# Nanobody designs against a DUF2188 domain-containing protein

Target, a DUF2188 domain-containing protein (possibly one domain of it): MSESTVRCWLVKREFGDRNIVTIVYATPDGTQYQRRERSSTALQTGSPVTAAADIPESDLEAVSDDEIRERYATEATRTANQYDPDEPI

Starting nanobody, numbered sequentially along the chain: EVKLVESGGGLVQPGGSLRLSCAASGSTADILLMGWYRQTPGKQRDLVADISSGGYTYYGDSVKGRFTISRDNTKNTVYLQMNSLKPEDTAVYYCYGATLDLDTYWGQGTQVTVSS

Co-folded model of the target and the binder:
């Protein structure tokens, strides 16, 4: 039924080949993340990318690299200070 | 509780320089980010620059190349060197500090005015 969710913040949006956009949300401490890949078309016709997302804990992966963990923590904290959770960015 | 004490603002001619300082005191061990936002009356505040305790920096597009942020973790102090100042840099500059728990602390702001 209901599953525990964690508020995660946008830490990466990268435009790649073949109109694929990589979107990463991470926990504020940078220890867990969810990677999403979306086509540019799906982003234009669907819901906008928001500053935060509430993600089921089972959908999060651990960040194994210490440098990436620190970078995600930095980016997540920066995003949380700039935007309301539901704000499109 | 964290307190932020800002200094260094003022009036300068276009092309000039100013250096802002912000010192944090109190429960500072958890401060991840320190930096500045700025705000012009009637406008949203903008993130100018910040720097993490590990040295990761961010600069807003309008200041990149002209402003340099640095941090002395032993003094819990952040510095913003502002070079090549333009009239559009005129704003109130607010020091901020943020923790991993997403607690945010703000200074009272310092006016920077760039005019001929």
């Amino acid at each position: 039924m209901s599953e525990s969710t964690v508020r995660c913040w946008l830490v990466k949006r990268e435009f790649g080949d073949r109109n694929i956009v990589t979107i990463v949300y991470a926990t504020p401490d940078g220890t867990q993340y969810q990677r999403r890949e979306r086509s540019s078309t799906a982003l234009q016709t669907g819901s906008p990318v928001t500053a935060a997302a509430d993600i089921p804990e089972s959908d999060l992966e651990a960040v194994s690299d210490d440098e990436i963990r620190e970078r995600y923590a930095t980016e997540a904290t920066r995003t949380a200070n700039q935007y309301d959770p539901d704000e499109p960015i | 509780e964290v307190k932020l004490v800002e200094s260094g603002g003022g009036l300068v001619q276009p092309g000039g320089s100013l250096r802002l300082s912000c010192a944090a005191s109190g429960s500072t061990a958890d401060i991840l980010l320190m930096g500045w936002y700025r705000q012009t009356p009637g406008k949203q505040r903008d993130l100018v620059a910040d720097i993490s305790s590990g040295g990761y920096t961010y600069y807003g597009d309008s200041v990149k190349g002209r402003f340099t942020i640095s941090r002395d973790n032993t003094k819990n102090t952040v510095y913003l060197q502002m070079n090549s100042l333009k009239p559009e840099d005129t704003a109130v500059y607010y020091c901020y500090g943020a923790t991993l728990d997403l607690d945010t602390y703000w200074g009272q702001g310092t006016q920077v005015t760039v005019s001929s």

All structures and binding effects described here were predicted by a model, and none was measured experimentally.

## CDR3 position 102, CDR2 position 52 and nearby CDR3 residues

When L102V was introduced into the starting nanobody, predicted binding declined. Leu102, in CDR3, had rested against the target's Trp9, Pro28, Thr77 and Ala80. The valine design had no reliable pose, but its shorter side chain probably covered this largely nonpolar patch less well.

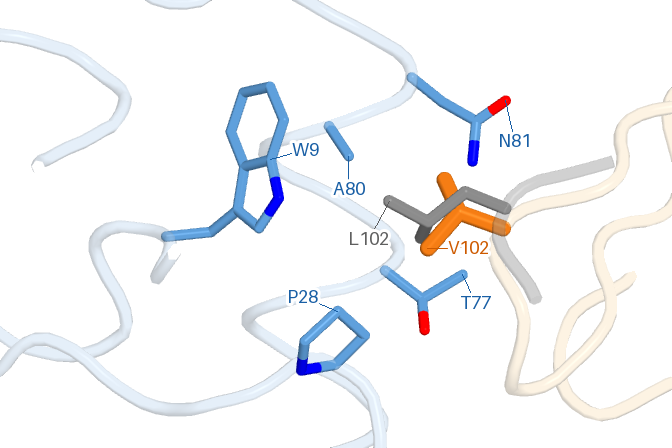
L102V, with the old side chain in gray, the new one in orange, and target Trp9, Pro28, Thr77, Ala80 and Asn81 in blue. Each close-up shows one of several predicted models, with close polar atoms joined by dashes; the text follows the consensus of the predictions, so the two can differ.

Per the model, binding after L102D moved sharply downward relative to the running best. This design could not be placed with confidence either. Aspartate would put a charge where leucine had met nonpolar surface, and shedding water from that charge was probably costly.

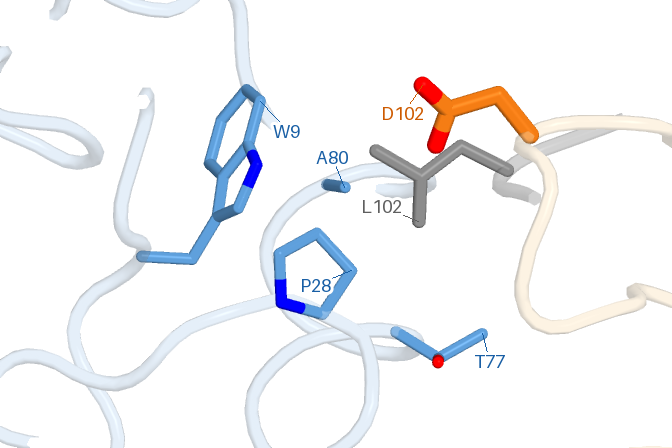
L102D beside target Trp9, Pro28, Thr77 and Ala80.

For the binder carrying S52K and T104Q, predicted association was strongly disfavored relative to the running best. Ser52 in CDR2 had lain against target Thr74, and Thr104 in CDR3 had hydrogen-bonded to target Asn81. No trustworthy pose emerged, and either longer side chain could have been responsible.

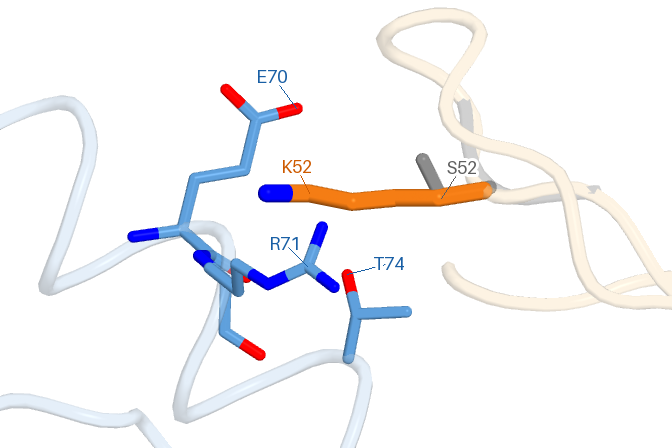
S52K laid onto the earlier design's pose, with target Glu70, Arg71 and Thr74.

According to the prediction, S52H made the binder far worse at holding the target. Its placement was uncertain, but this single change suggested that the space serine occupied beside target Thr74 could not take a ring.

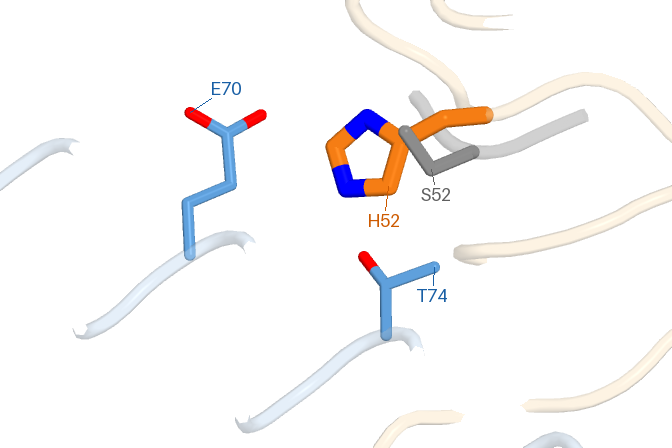
S52H beside target Glu70 and Thr74.

The design combining A98S, L100S and L102G was expected to bind more weakly than the running best. In CDR3, Ala98 and Leu100 had only grazed the target, whereas Leu102 had packed against it. Losing that side chain was a plausible cause, though the changes were not separated and the pose was unresolved. The starting nanobody remained the running best.

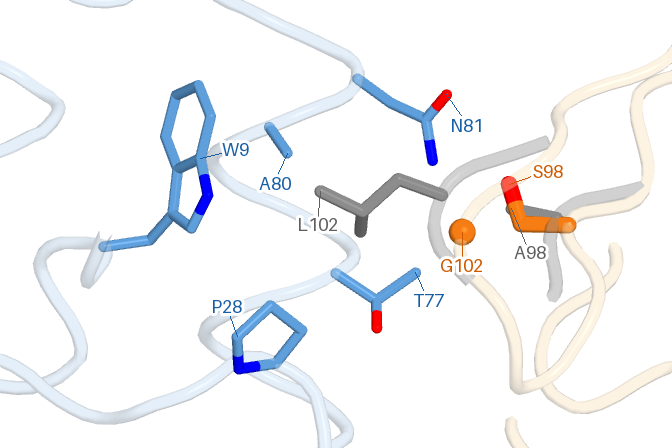
L102G and A98S laid onto the earlier design's pose, with target Trp9, Pro28, Thr77, Ala80 and Asn81.

## The loops around target Asp29 and Glu70

When L100K was introduced into the running best, predicted binding improved. The leucine had only brushed the target's Pro28, Asp29, Ala73 and Thr77, while the lysine packed against Asp29 and Ala73. A long side chain with a positive tip probably suited this acidic area, although no salt bridge appeared. Elsewhere, binder Leu33 reached target Thr74 and binder Tyr56 reached target Arg71, while binder Leu32 left target Thr77. L100K was carried forward.

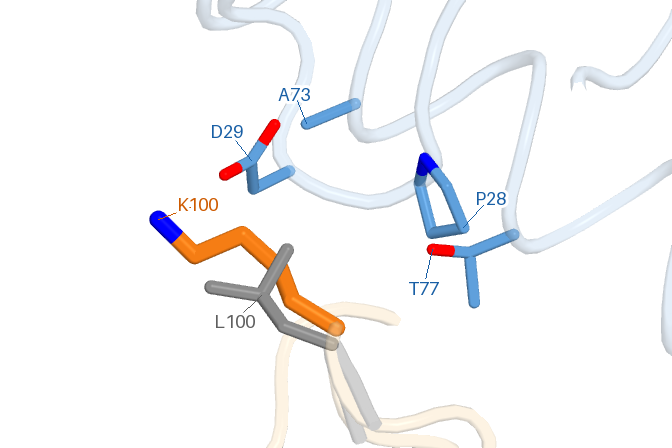
L100K beside target Pro28, Asp29, Ala73 and Thr77.

Per the model, binding after S53R, G54R and Y56W moved upward relative to the running best. In CDR2, Ser53 had lacked a steady partner, and Arg53 formed a salt bridge with target Glu70. Arg54 traded glycine's backbone hydrogen bond to that glutamate for packing against it and a salt bridge with target Glu67. Trp56 kept tyrosine's contacts with target Glu70 and Arg71 and extended to Glu67. Binder Ser52 and Lys100 loosened from target Thr74 and Ala73, respectively. Complementary charge and a broader ring may both have helped, and all three changes were kept.

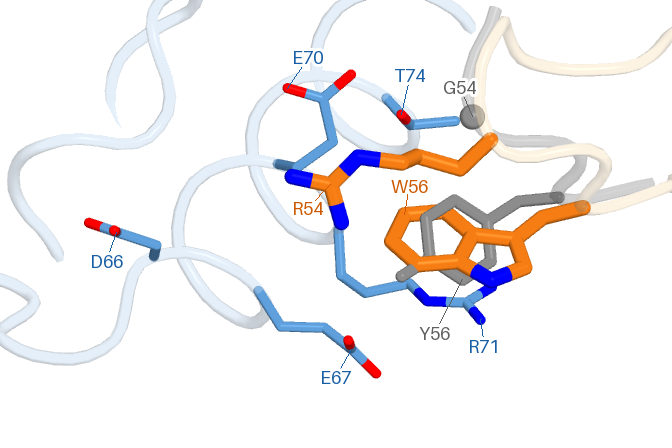
Y56W and G54R beside target Asp66, Glu67, Glu70, Arg71 and Thr74.

For the binder carrying I31L, predicted association was on par with the running best. Neither side chain at this CDR1 position made lasting contact with the target, and the change was not kept.

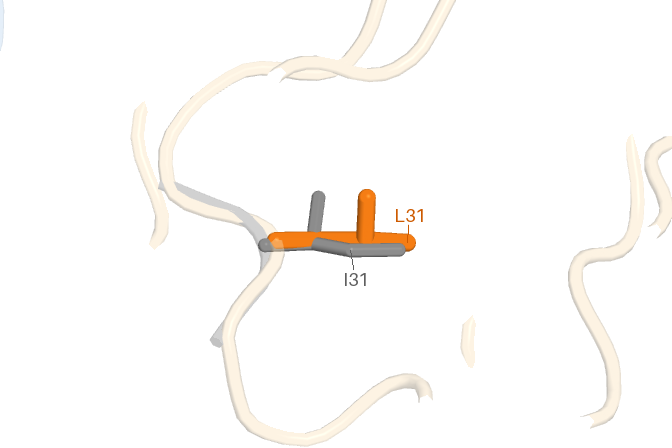
I31L, with no target residue close enough to be drawn.

According to the prediction, S52E made the binder much worse at holding the target. The serine had only skimmed target Thr74. Glutamate packed against it but brought a negative charge close to target Glu70. Repulsion, perhaps with crowding, appeared to outweigh both this contact and the return of binder Lys100 to target Ala73.

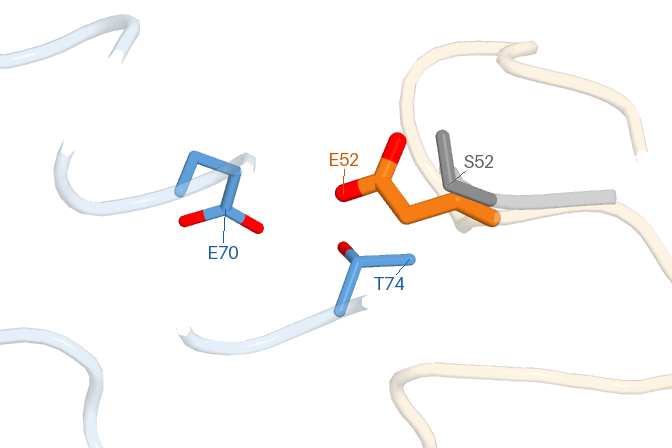
S52E beside target Glu70 and Thr74.

The design with T99Y and D103T was expected to bind more strongly than the running best. In CDR3, Tyr99 grazed target Thr77 just as threonine had, and position 103 had no stable contact before or after, so their own contacts did not explain the gain. The effect may have been indirect, since binder Lys100 gained a salt bridge with target Glu70 and packing against target Ala73. Both changes joined the running best.

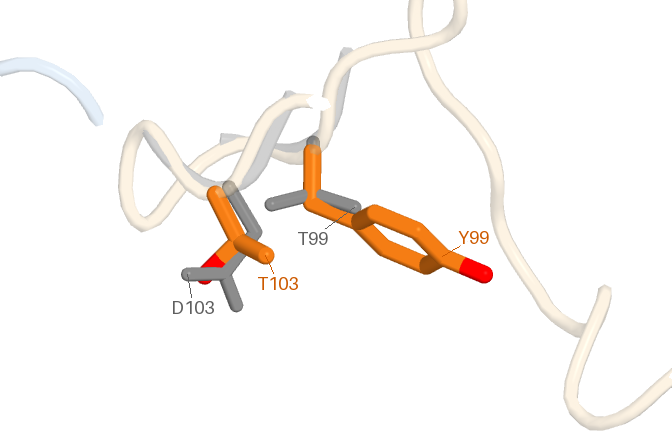
T99Y and D103T, with no target residue close enough to be drawn.

When S52T and R54K were introduced, predicted binding declined steeply. Thr52 pressed against target Thr74 more than serine had. Binder Arg54, by now paired with target Asp66, gave way to a lysine that paired with target Glu70. Binder Lys100 lost its own bridge to that glutamate, binder Leu32 moved against it, and framework Leu47 left target Arg78. Crowding at position 52 or the rearranged charges could have caused the drop.

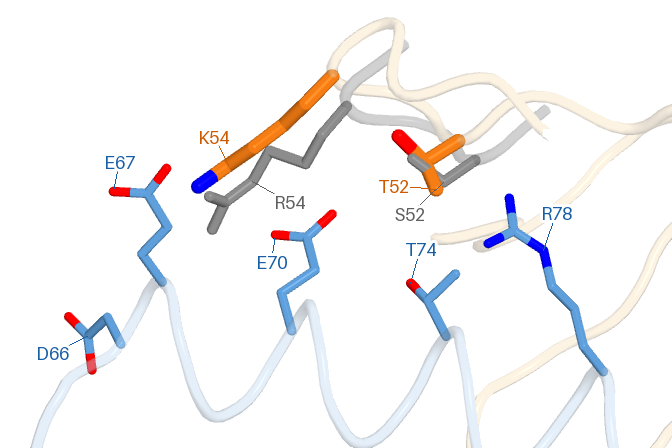
R54K and S52T beside target Asp66, Glu67, Glu70, Thr74 and Arg78.

Per the model, binding after K100H moved neither up nor down appreciably. Histidine stayed against target Asp29 but gave up lysine's packing on target Ala73 and its salt bridge with Glu70. That bridge therefore seemed dispensable, which weakened it as an explanation for the gain from T99Y and D103T. The running best kept Lys100.

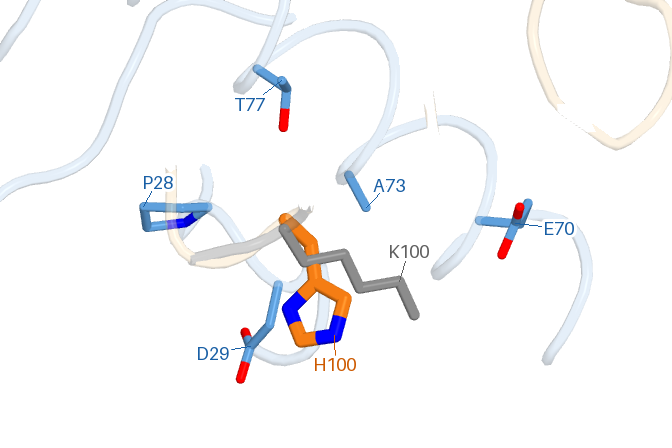
K100H beside target Pro28, Asp29, Glu70, Ala73 and Thr77.

## The target helix around Thr74 and Arg78

For the binder carrying D50N, Y58E and L102M, predicted association was heavily disfavored relative to the running best. In CDR2, Asn50 made a hydrogen bond to target Arg78 in place of aspartate's salt bridge. Glu58 lay against that arginine as tyrosine had, adding a salt bridge to it and a hydrogen bond to target Gln82, which framework Leu47 no longer packed against. Met102 kept leucine's contacts and also reached target Trp9 and Ala76, and binder Arg54 gained a bridge to target Glu67. The new contacts did not explain the loss, but may have been poor substitutes for the original aspartate, aromatic ring or leucine.

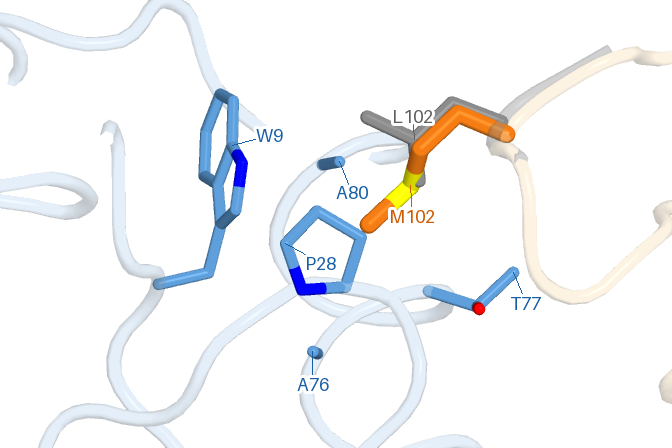
L102M beside target Trp9, Pro28, Ala76, Thr77 and Ala80.

According to the prediction, S52L left the binder far worse at holding the target. Serine had made only glancing contact with target Thr74, and the leucine design gave no dependable pose. Since a nonpolar replacement fared as badly as polar ones, size looked like the shared problem.

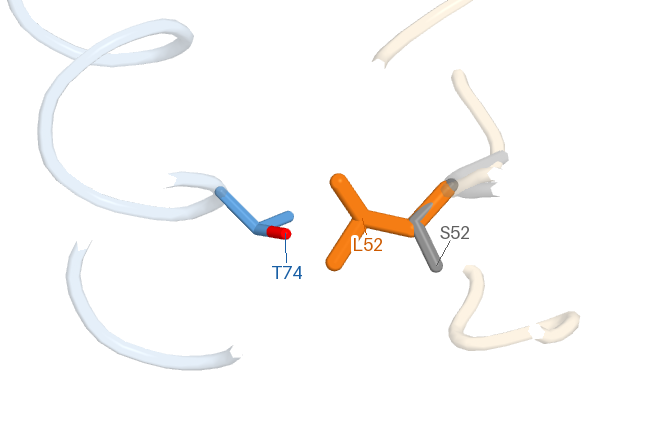
S52L laid onto the earlier design's pose, with target Thr74.

The design with S52K and Y58N was expected to bind far more weakly than the running best. It put a long side chain beside target Thr74 and removed the ring that had rested on target Arg78. The model could not settle on a pose. The result fitted crowding at position 52, leaving the role of Y58N unknown.

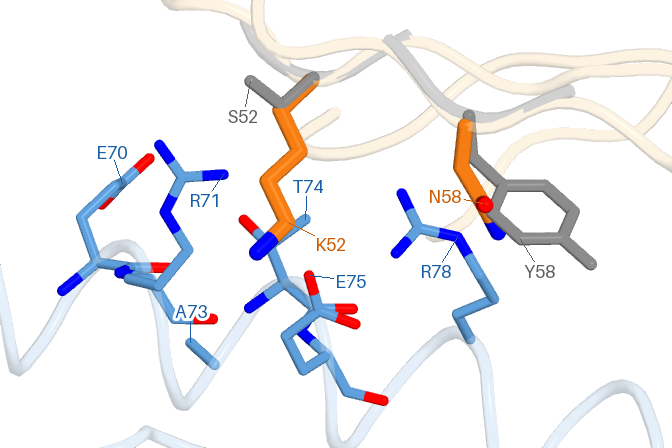
S52K and Y58N laid onto the earlier design's pose, with target Glu70, Arg71, Ala73, Thr74, Glu75 and Arg78.

When L32Y was introduced into the running best, predicted binding fell sharply. Leu32 in CDR1 had covered target Ala73, Thr74 and Thr77. Tyrosine gave up Thr77 and reached target Glu70, hydrogen-bonding to its side chain and backbone. Binder Arg54 gained a bridge to that glutamate as Lys100 lost its own, and binder Leu33 left target Thr74. The larger polar ring probably disturbed a close fit against the helix.

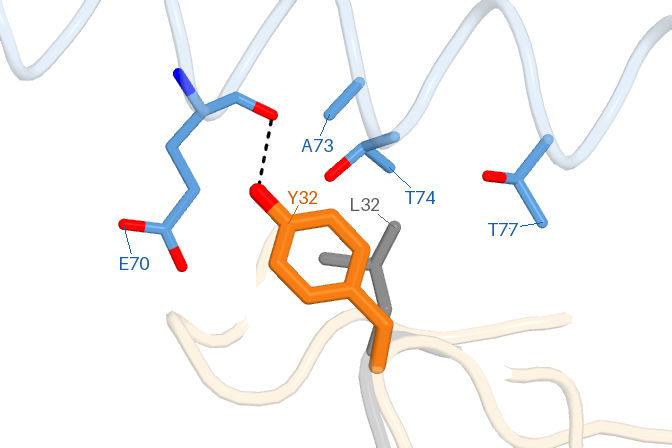
L32Y beside target Glu70, Ala73, Thr74 and Thr77.

## The flanks near target Glu67, Pro28 and Asn81

Per the model, binding after W56Y, K100S and L102V moved downward relative to the running best. Tyr56 stayed against target Glu70 and Arg71, exchanging tryptophan's packing on Glu67 for a hydrogen bond. Ser100 retained only target Asp29, and Val102 retained target Pro28 while losing Thr77 and Ala80. Binder Arg54 gained a bridge to target Glu70, and binder Thr104 packed against target Asn81. Valine's shorter reach fitted its earlier result alone, though the other changes may have contributed.

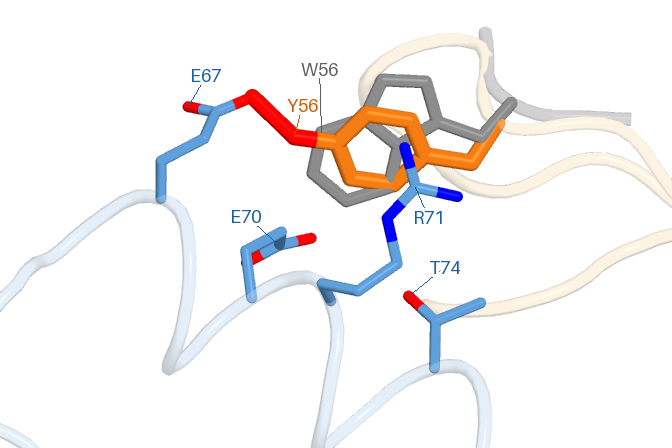
W56Y beside target Glu67, Glu70, Arg71 and Thr74.

For the binder carrying Y96D, predicted association was about level with the running best. Tyr96 in CDR3 had only brushed target Asn81, whereas aspartate hydrogen-bonded to it, and binder Leu102 regained target Trp9. These gains may have been offset as binder Leu33, Tyr37 and Lys100 lost interactions with target Thr74, Asn81 and Glu70, respectively. The change was not kept.

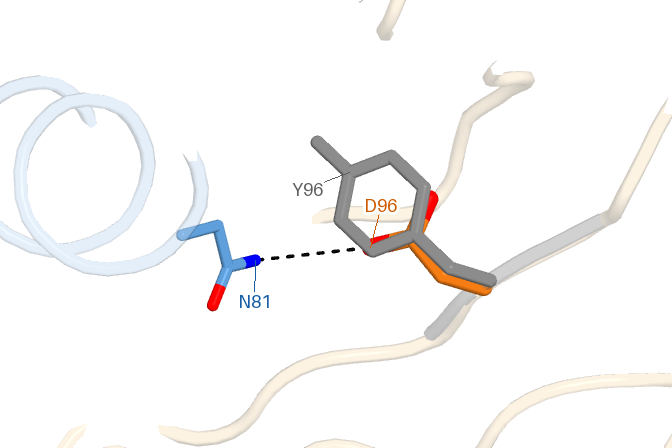
Y96D beside target Asn81.

## The whole interface

The best design carried S53R, G54R, Y56W, T99Y, L100K and D103T. Its interface was modelled with confidence, and its predicted binding was far better than that of the starting nanobody.

Best design: EVKLVESGGGLVQPGGSLRLSCAASGSTADILLMGWYRQTPGKQRDLVADISRRGWTYYGDSVKGRFTISRDNTKNTVYLQMNSLKPEDTAVYYCYGAYKDLTTYWGQGTQVTVSS

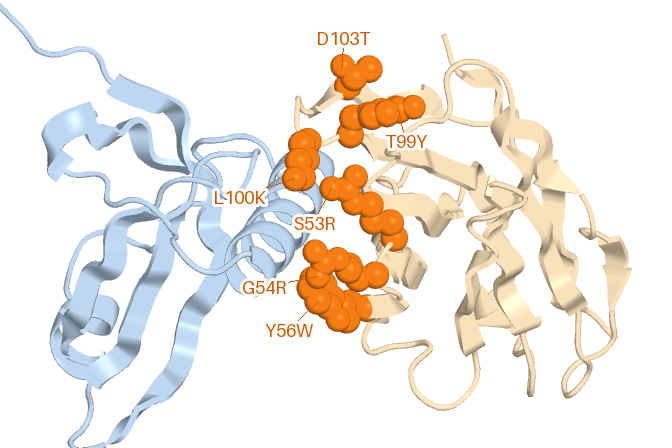
The whole final complex, with the target in pale blue, the binder in pale orange and the side chains that differ from the start as orange spheres.

The predictions favored positive charge facing the target's acidic Asp66, Glu67 and Glu70. Binder Arg53 and Arg54 supplied it and improved the design as a group with the broad ring of Trp56. Near target Asp29, binder position 100 did better with lysine than leucine, and histidine served about as well as lysine. Binder Tyr99 and Thr103 were favored as a pair, for unclear reasons.

Along the rest of the helix, the favored designs kept leucine at binder positions 32 and 102, with Leu33 alongside. They also kept binder Asp50, Tyr58 and Leu47 around target Arg78, and the best had hydrogen bonds from binder Tyr37 and Thr104 to target Asn81. Of these positions, only 32 and 102 were tested singly.

The predictions argued against a shorter or charged side chain at binder position 102, tyrosine at 32 and, most consistently, anything larger than serine at 52.